The target is a chromosome segregation ATPase from Gammaproteobacteria, possibly a single domain of it. Its site is a mostly helical surface where glutamates and arginines lie among hydrophobic side chains, and the binder is an antibody Fv. Every structure and every judgement of binding here comes from computation, not from experiment.

Target sequence: MTEKEVSEALFNLRKEIEQLSSADSETRVRLETLLADLERQLEASEDEHQLHLIEDLKEAISQFEVEHPRITGILNELMVALSNLGI

Starting design: VH: QVQLVQSGAEVKKPGSSVKVSCKASGGRFLLYAFSWVRQAPGQGLEYLGWILAFPGETKYNEKFKGRVTITADKSTSTAYMELSSLRSEDTAVYYCARSLPVLRYNGGSIPYWGQGTMVTVSS VL: DVVMTQSPLSLPVTLGQPASISCRSSQSVLYYFIYSFLYWFQQRPGQSPRRLIYKASNRSSGVPDRFSGSGSGTDFTLKISRVEAEDVGVYYCMQSLQFPHTFGQGTKLEIK

Predicted structure:
Amino acid sequence: MTEKEVSEALFNLRKEIEQLSSADSETRVRLETLLADLERQLEASEDEHQLHLIEDLKEAISQFEVEHPRITGILNELMVALSNLGI
Amino acid sequence: QVQLVQSGAEVKKPGSSVKVSCKASGGRFLLYAFSWVRQAPGQGLEYLGWILAFPGETKYNEKFKGRVTITADKSTSTAYMELSSLRSEDTAVYYCARSLPVLRYNGGSIPYWGQGTMVTVSS
Amino acid sequence: DVVMTQSPLSLPVTLGQPASISCRSSQSVLYYFIYSFLYWFQQRPGQSPRRLIYKASNRSSGVPDRFSGSGSGTDFTLKISRVEAEDVGVYYCMQSLQFPHTFGQGTKLEIK
């Protein structure tokens, strides 16, 4: 159940990134950097701690909350789902 | 600790089908994409396609359009690739690989590969 | 399809000497000036491929630091600073910016 929620949030986030215009290049860079970092941390977490994933998500939410409310909502859903996985 | 364990070697006749399995250990099956890549004897690598374990979306190399079907079964943590209408040129080792998906790059960052499954197509 | 061209296709190297493998793509594989979707794989004799480098220059976990990747856009290089016997095998570059993901022809590294 909870892994499905994480996958759904990631799928929705990737969909939102694909809908960004060329004028949103800085937002795209920041989100792609966040996704690369999350990918790296989640790959490592199969045997390691993921202590800073939640903090990274909180910081990203504050970066996007004004201009990108849908992205902020998805990031919050991802954060909740990761917390429910015990991350 | 992830291990991808593939089904055993197969010998098939032209015109038949083969279904190769790829069982993933380590949990969190629905977070991943599974890719299939093949290697004909003495030759290079060729990408077949991928599946997102959730929501089940697939993408296939047009070279194999209509002959390749990729599926995933959460209950057994197993991805499958089926190739139909086999020809002698389909003789190859078939690899599964696992990655965390990012839509634009699904399957491209394939850090974990299965052991490979030899499929021989001969009359 | 994006064509990936490797050179050389055969690379005999003396133990302890450096090796360099080139990979060129027919189209840029650079994504929004963030990173290039270019990967290097090693296939030792009789084994499955193993990822060495992801996103042009990032070393995978467990890969010795004698391996390094560089380049951006269309021109990429894998370097081995000091070749060891265990480095024998075939090396492939791959791009994943455009589907289908495509591999170079492979470079067979041998000890001479």

The prefixes H: and L: mark the heavy and light chains, each numbered sequentially, and unprefixed residues belong to the target. Each step modifies the best design so far and is compared with it. Replacements are carried forward only where stated.

Step 1, L:tyrosine 35 to phenylalanine, leaves predicted affinity about the same. In CDR-L1, the tyrosine only grazes Glu32, whereas phenylalanine rests against Glu32 and Ala36, a closer fit that brings no evident benefit.

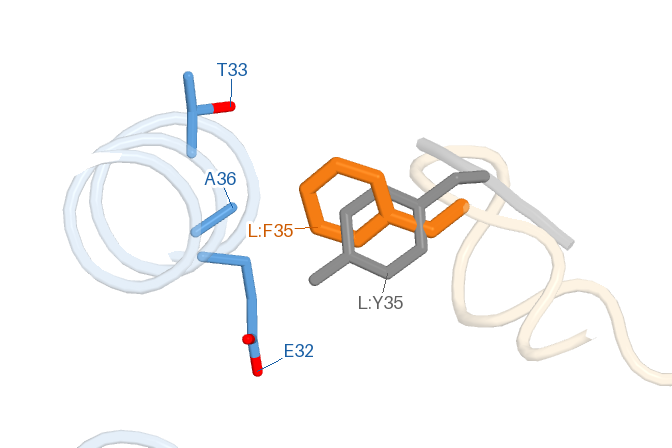
L:tyrosine 35 (gray) to phenylalanine (orange), with the target's Glu32, Thr33 and Ala36 in blue. The close-ups each come from a single predicted structure, whose polar contacts are dashed; the description keeps to bonds found in a majority of the models.

Step 2, H:leucine 100 to valine, is expected to enhance affinity and is carried forward. The CDR-H3 leucine lies against Glu39, Leu42 and Glu43, and valine keeps the contacts with Leu42 and Glu43. New hydrogen bonds join H:Ser109 to Glu43 and H:Tyr112 to its backbone, suggesting that the shorter side chain lets the loop settle against the helix.

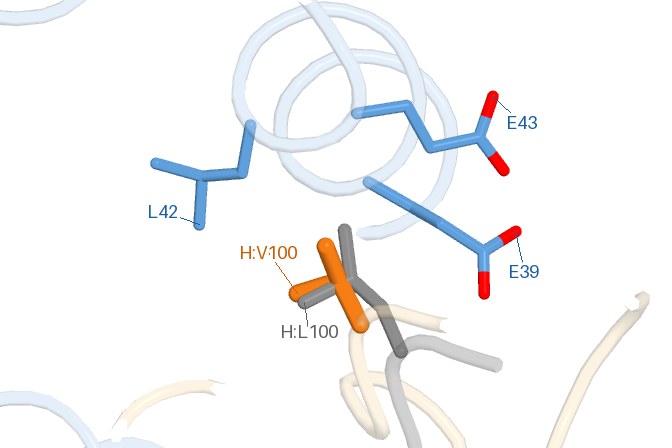
H:leucine 100 to valine, beside Glu39, Leu42 and Glu43.

In step 3, L:tyrosine 35 to isoleucine makes little difference in silico. The tyrosine now leans on Ala36, while isoleucine only skims Ala36 and Glu32, and H:Leu31 loses its contact with Glu3. Close packing on Ala36 appears dispensable.

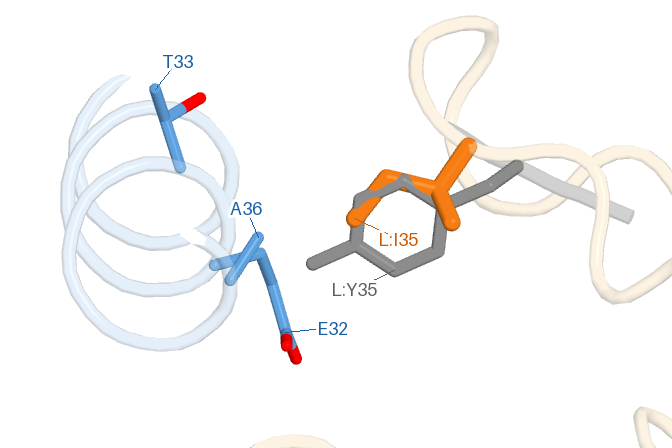
L:tyrosine 35 to isoleucine, near Glu32, Thr33 and Ala36.

Step 4 combines H:leucine 30 to isoleucine, H:arginine 104 to tyrosine and L:tyrosine 31 to leucine, and the variant is expected to be a much weaker binder. Beforehand, H:Leu30 in CDR-H1 touches Met1, Glu3 and Lys4, with backbone hydrogen bonds to Glu3 and Ser7. L:Tyr31 in CDR-L1 hydrogen-bonds to Arg14 and Glu32, and H:Arg104 in CDR-H3 has no stable partner. The variant cannot be placed reliably on the target. A leucine side chain cannot make the tyrosine's hydrogen bonds, but any of the replacements could be responsible.

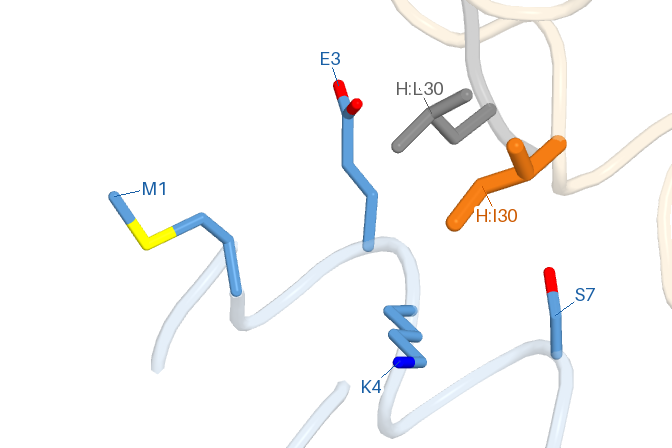
H:leucine 30 to isoleucine, with Met1, Glu3, Lys4 and Ser7.

With step 5, H:glycine 108 to alanine, the modelled interface holds level. Neither residue at this CDR-H3 position engages the target consistently. Elsewhere, L:Ile34 gains contact with Arg28 as L:Tyr35 leaves Ala36.

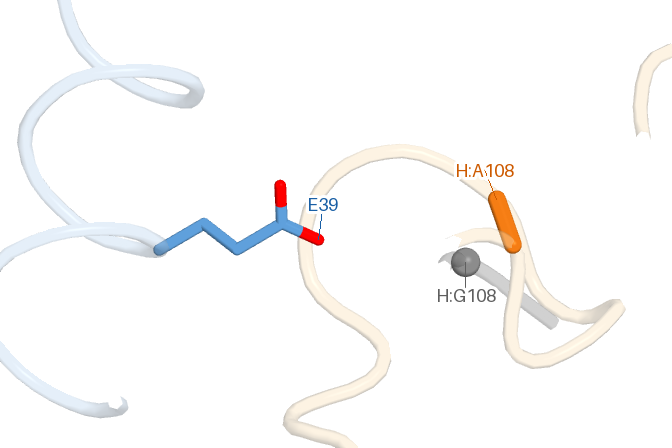
H:glycine 108 to alanine, shown with Glu39.

Step 6, H:leucine 31 to glutamine, is expected to reduce affinity sharply. This CDR-H1 leucine nestles among Glu3, Val6 and Leu85, and with glutamine no dependable bound structure emerges. A polar amide is probably a poor match for the hydrophobic patch formed by Val6 and Leu85.

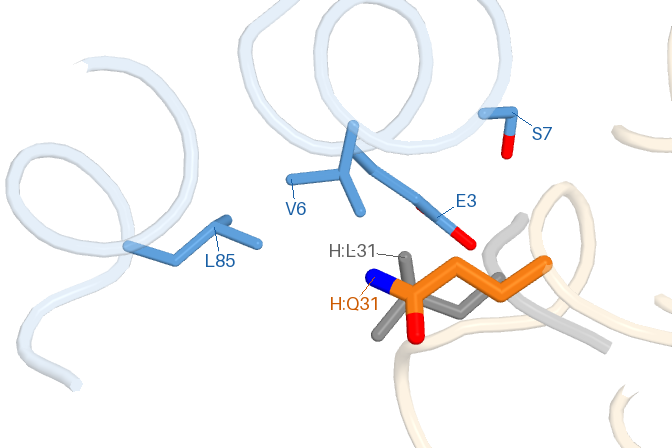
H:leucine 31 to glutamine, with Glu3, Val6, Ser7 and Leu85.

Step 7, H:valine 102 to asparagine, is neutral in silico. The CDR-H3 valine contacts Leu10, Leu35 and Glu39, whereas asparagine merely brushes Arg14 and Glu39, and L:Tyr35 leaves Ala36. Gains elsewhere may compensate: H:Val100 reaches Glu39, H:Tyr32 hydrogen-bonds to the Leu42 backbone, and L:Tyr31 to Arg28.

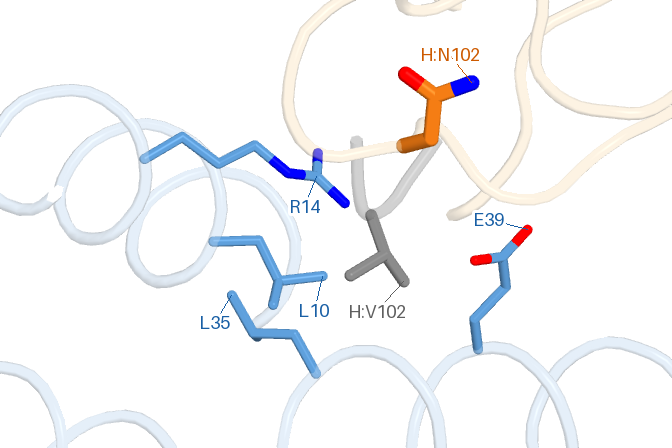
H:valine 102 to asparagine, among Leu10, Arg14, Leu35 and Glu39.

Step 8 changes H:serine 109 to arginine, H:tyrosine 112 to phenylalanine and L:tyrosine 31 to phenylalanine, and the modelled interface deteriorates severely. Each replacement removes a hydrogen-bonding hydroxyl, directed at Glu43 from the heavy chain and at Arg14 and Glu32 from the light chain. The new contacts cannot be modelled with confidence. Lost hydrogen bonds or the arginine's bulk could explain the decline, and their effects are not separated.

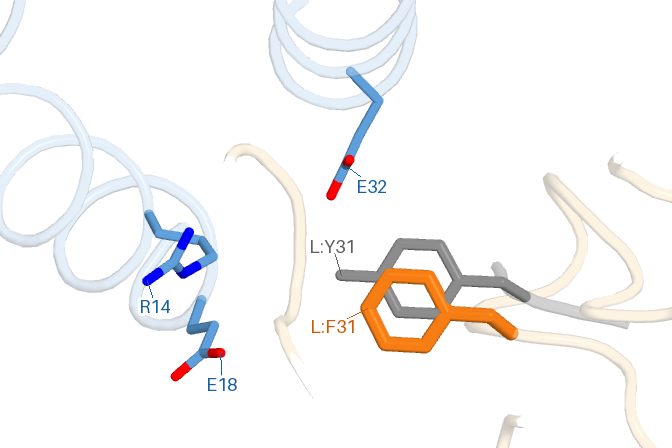
L:tyrosine 31 to phenylalanine, with Arg14, Glu18 and Glu32.

In step 9, H:leucine 31 to tyrosine underperforms badly in silico. The leucine's fit against Glu3, Val6 and Leu85 gives way to an uncertain binding geometry. Since glutamine also fares poorly, this patch seems to need a side chain that is both nonpolar and modest in size.

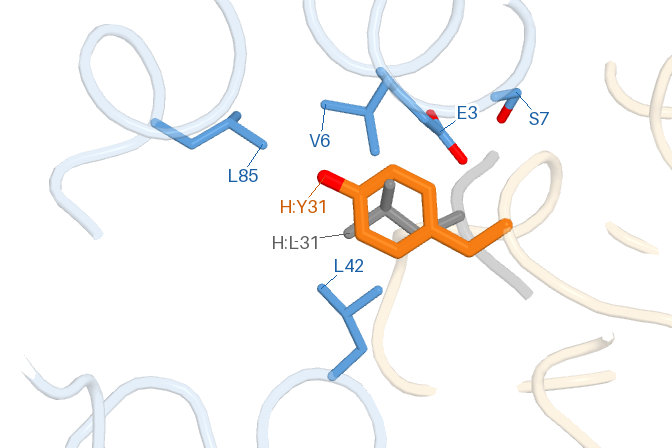
H:leucine 31 to tyrosine, with Glu3, Val6, Ser7, Leu42 and Leu85.

Step 10 brings together H:tyrosine 32 to serine, L:isoleucine 34 to histidine and L:tyrosine 35 to arginine, and is expected to reduce affinity greatly. H:Tyr32 in CDR-H1 has no persistent contact beforehand, while L:Ile34 covers Val29 and Glu32 and L:Tyr35 meets Ala36. No trustworthy complex is predicted afterwards. More polar CDR-L1 side chains may suit Val29 and Ala36 poorly, although no single replacement can be blamed.

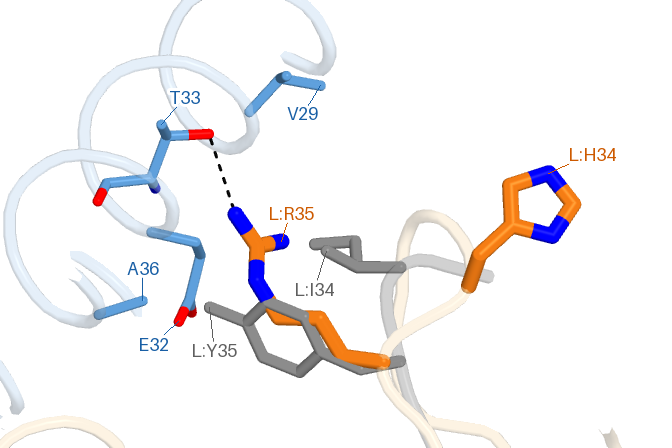
L:tyrosine 35 to arginine and L:isoleucine 34 to histidine, with Val29, Glu32, Thr33 and Ala36.

After step 11, H:proline 111 to glutamine, predicted affinity is essentially unchanged. Both CDR-H3 residues sit against Glu43. Glutamine adds a hydrogen bond to its backbone while H:Tyr112 loses its own, apparently an even exchange.

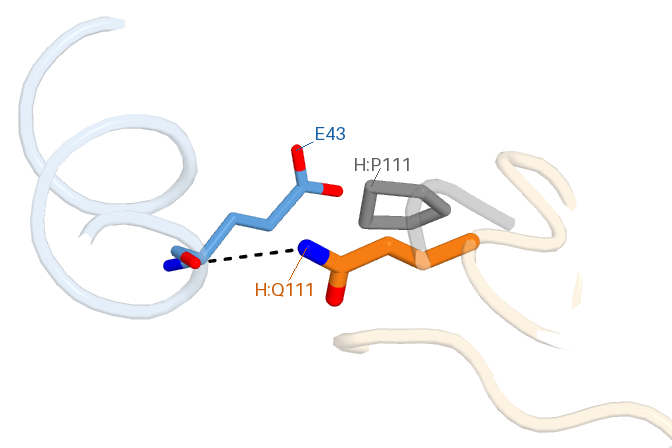
H:proline 111 to glutamine, beside Glu43.

Step 12, H:glycine 26 to lysine, roughly matches the best design so far in silico. The CDR-H1 glycine hardly reaches Glu46, whereas lysine forms a salt bridge with it. Loss of the hydrogen bond between H:Ser109 and Glu43 may offset that gain.

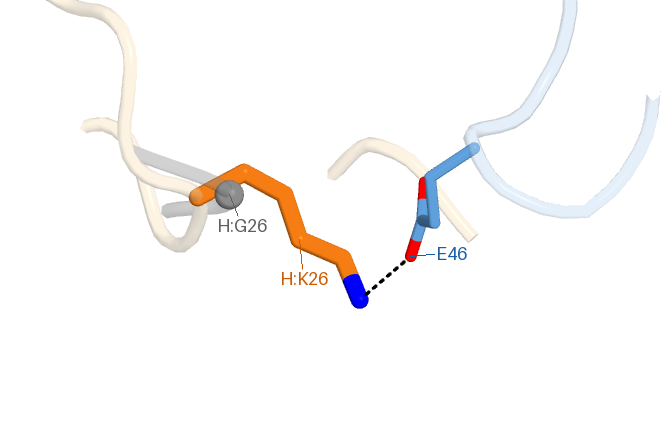
H:glycine 26 to lysine near Glu46, with the old binder laid onto the new pose.

Step 13 takes H:leucine 30 to arginine, H:proline 111 to lysine and L:tyrosine 54 to aspartate, with no clear effect on predicted affinity. Arginine trades the leucine's packing and backbone hydrogen bond to Glu3 for a salt bridge with that residue, keeping the bond to Ser7. Lysine contacts Glu43 as proline does. In the framework, slight contact between L:Tyr54 and Arg40 gives way to an aspartate near the similarly charged Glu39. The H:Pro101 backbone gains a hydrogen bond to Arg14 and H:Ser109 loses its bond to Glu43, so gains and penalties may cancel.

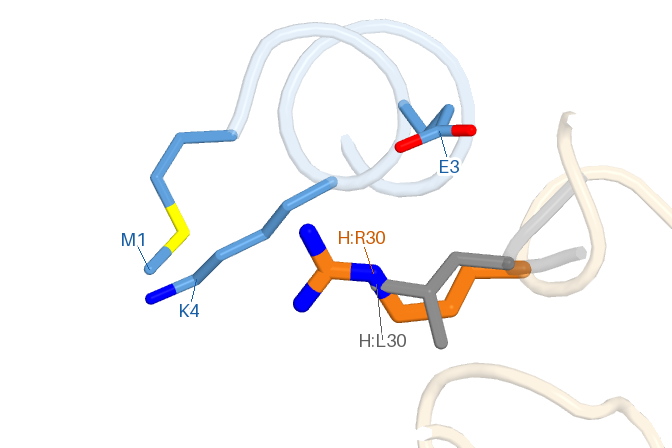
H:leucine 30 to arginine, with Met1, Glu3 and Lys4.

Step 14 combines H:leucine 103 to glycine, L:phenylalanine 33 to aspartate and L:tyrosine 35 to phenylalanine. The variant is expected to be a much stronger binder, and all three are carried forward. In CDR-H3, the leucine grazes Arg14, Glu32 and Glu39, and glycine lies just as lightly by Arg14, Ile17, Glu32 and Leu35. Neither L:Phe33 nor L:Asp33 holds a contact, while L:Phe35 meets Glu32 as well as Ala36.

Elsewhere, H:Tyr32 hydrogen-bonds to the Leu42 backbone, H:Val100 reaches Glu39 and L:Ile34 reaches Arg28, although H:Arg28 loses a backbone hydrogen bond to Glu3. Removing the leucine's bulk may let the loops seat better. That remains an inference, since only L:Phe35 has been tried alone, and it is neutral in the starting design.

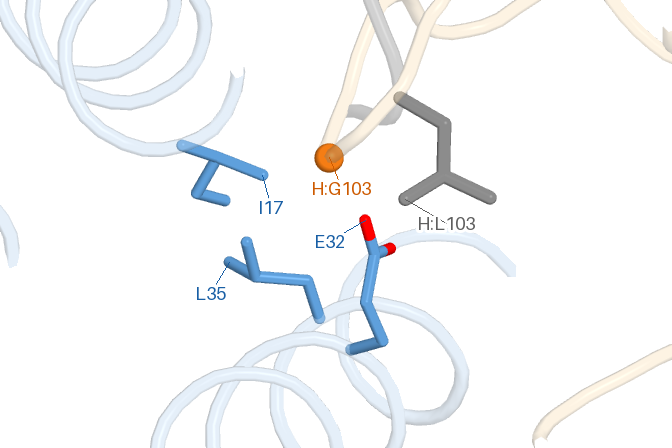
H:leucine 103 to glycine near Ile17, Glu32 and Leu35, with the old binder laid onto the new pose.

Step 15 changes H:phenylalanine 29 to asparagine, H:arginine 104 to asparagine and L:tyrosine 32 to aspartate, and the modelled interface deteriorates markedly. Backbone hydrogen bonds from H:Phe29 to Glu3 and from H:Arg104 to Glu32 fade to glancing contacts. H:Leu30 also loses its hold on Glu3, Lys4 and Ser7, though H:Leu31 now touches Ser7. The aspartate keeps the tyrosine's contact with Arg28 and adds a salt bridge, but loosening of CDR-H1 plausibly outweighs this.

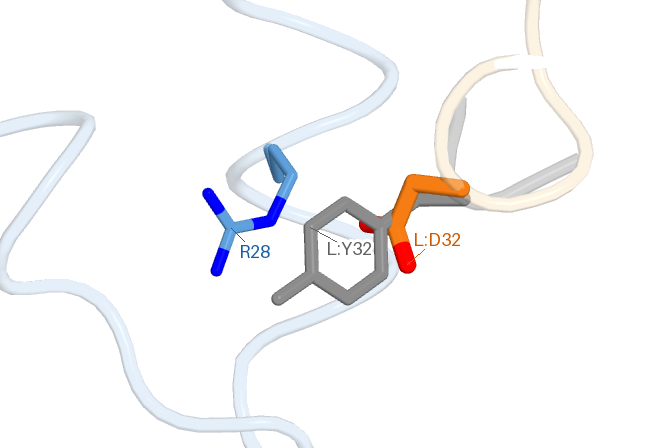
L:tyrosine 32 to aspartate, beside the target's Arg28.

Step 16, L:phenylalanine 35 to histidine, scarcely alters predicted affinity. Packing against Glu32 and Ala36 becomes marginal, and H:Lys74 loses a salt bridge to Glu3. As with isoleucine, a looser fit here seems to be tolerated.

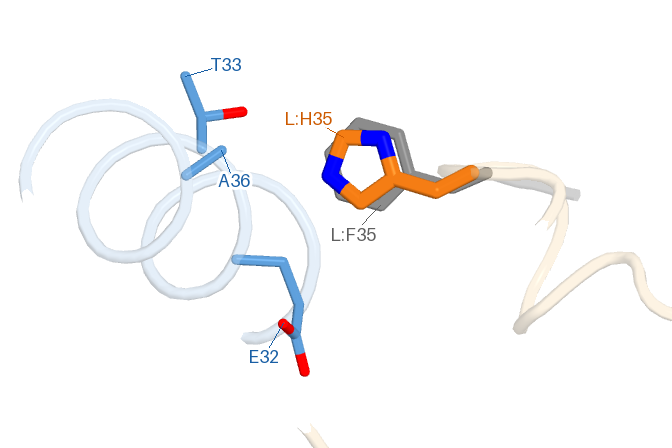
L:phenylalanine 35 to histidine, near Glu32, Thr33 and Ala36.

Step 17, H:proline 55 to asparagine, outperforms the best design so far in silico and is retained. The CDR-H2 proline rests on Phe11, which asparagine only skims, but neighbouring H:Phe54 now engages that ring. Backbone hydrogen bonds form from H:Arg28 to Glu3 and from H:Val102 to Arg14, while H:Leu30 leaves Lys4 and H:Lys74 leaves Glu3. Releasing the proline's constraint may allow better aromatic packing.

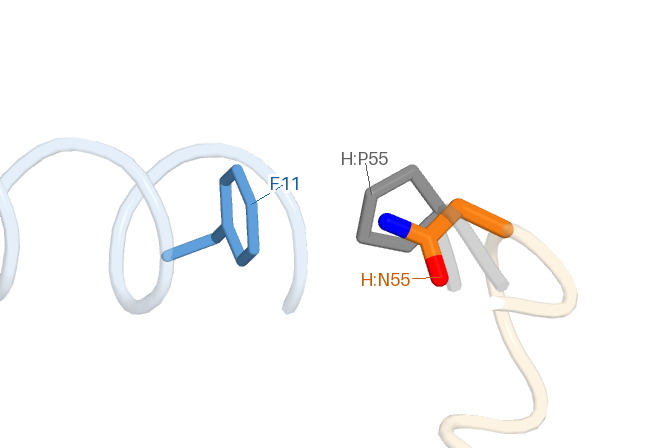
H:proline 55 to asparagine, beside Phe11.

Step 18 joins H:arginine 28 to leucine, H:proline 111 to phenylalanine and L:tyrosine 32 to asparagine, and is expected to reduce affinity. In CDR-H1, leucine touches Glu3 and Leu85 but lacks the arginine's hydrogen bonds to them. The other replacements preserve contact with Glu43 and Arg28, respectively. However, H:Leu31 parts from Leu85, H:Tyr112 from the Glu43 backbone and L:Tyr31 from Arg28, so the cost may be spread over several loops.

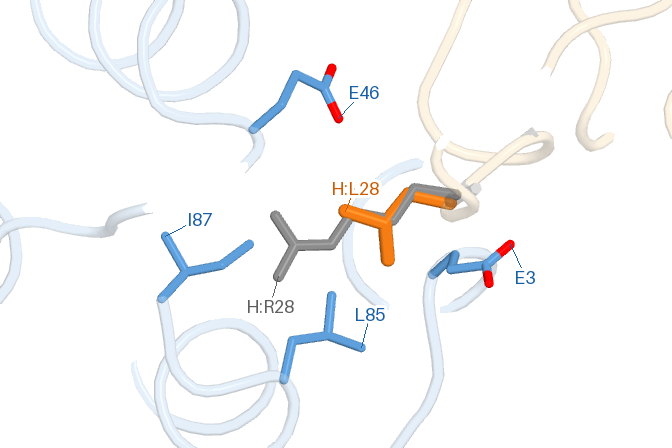
H:arginine 28 to leucine, with Glu3, Glu46, Leu85 and Ile87.

The best design overall comes from step 17 and carries H:Asn55, H:Val100, H:Gly103, L:Asp33 and L:Phe35. Its interface is confidently modelled, and it is expected to be a much stronger binder than the starting design.

Final design: VH: QVQLVQSGAEVKKPGSSVKVSCKASGGRFLLYAFSWVRQAPGQGLEYLGWILAFNGETKYNEKFKGRVTITADKSTSTAYMELSSLRSEDTAVYYCARSVPVGRYNGGSIPYWGQGTMVTVSS VL: DVVMTQSPLSLPVTLGQPASISCRSSQSVLYYDIFSFLYWFQQRPGQSPRRLIYKASNRSSGVPDRFSGSGSGTDFTLKISRVEAEDVGVYYCMQSLQFPHTFGQGTKLEIK

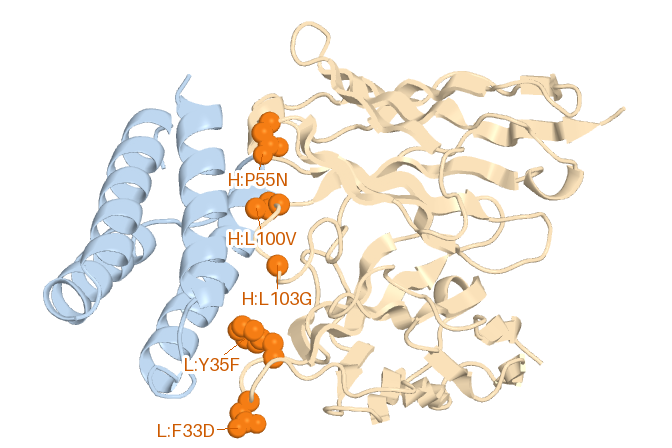
The final complex, with the target pale blue, the binder pale orange and side chains that differ from the start as orange spheres.

Against this target, the predictions favor nonpolar packing bordered by hydrogen bonds. In CDR-H1, that means a medium-sized aliphatic H:Leu31 against Val6 and Leu85, with backbone bonds from H:Arg28 to Glu3 and from H:Leu30 to Glu3 and Ser7. Hydrophobic H:Leu52 and H:Phe54 cover Phe11, with asparagine preferred to proline at H:55. In CDR-H3, compact H:Val100 suits Leu42 and Glu43, and H:Gly103 is favored as part of a combination. L:Tyr31 and L:Ile34 supply a hydroxyl for Glu32 and a nonpolar surface for Val29, while H:Arg104, L:Arg51 and L:Lys55 pair with Glu18, Glu43 and Glu39.

The predictions weigh most directly against glutamine or tyrosine at H:31. With less certainty, because the replacements come in groups, they disfavor removing the L:Tyr31 hydroxyl, making L:34 and L:35 polar together, or disturbing the hydrogen bonds of CDR-H1. No variant in which a new side chain adds a salt bridge shows a predicted gain.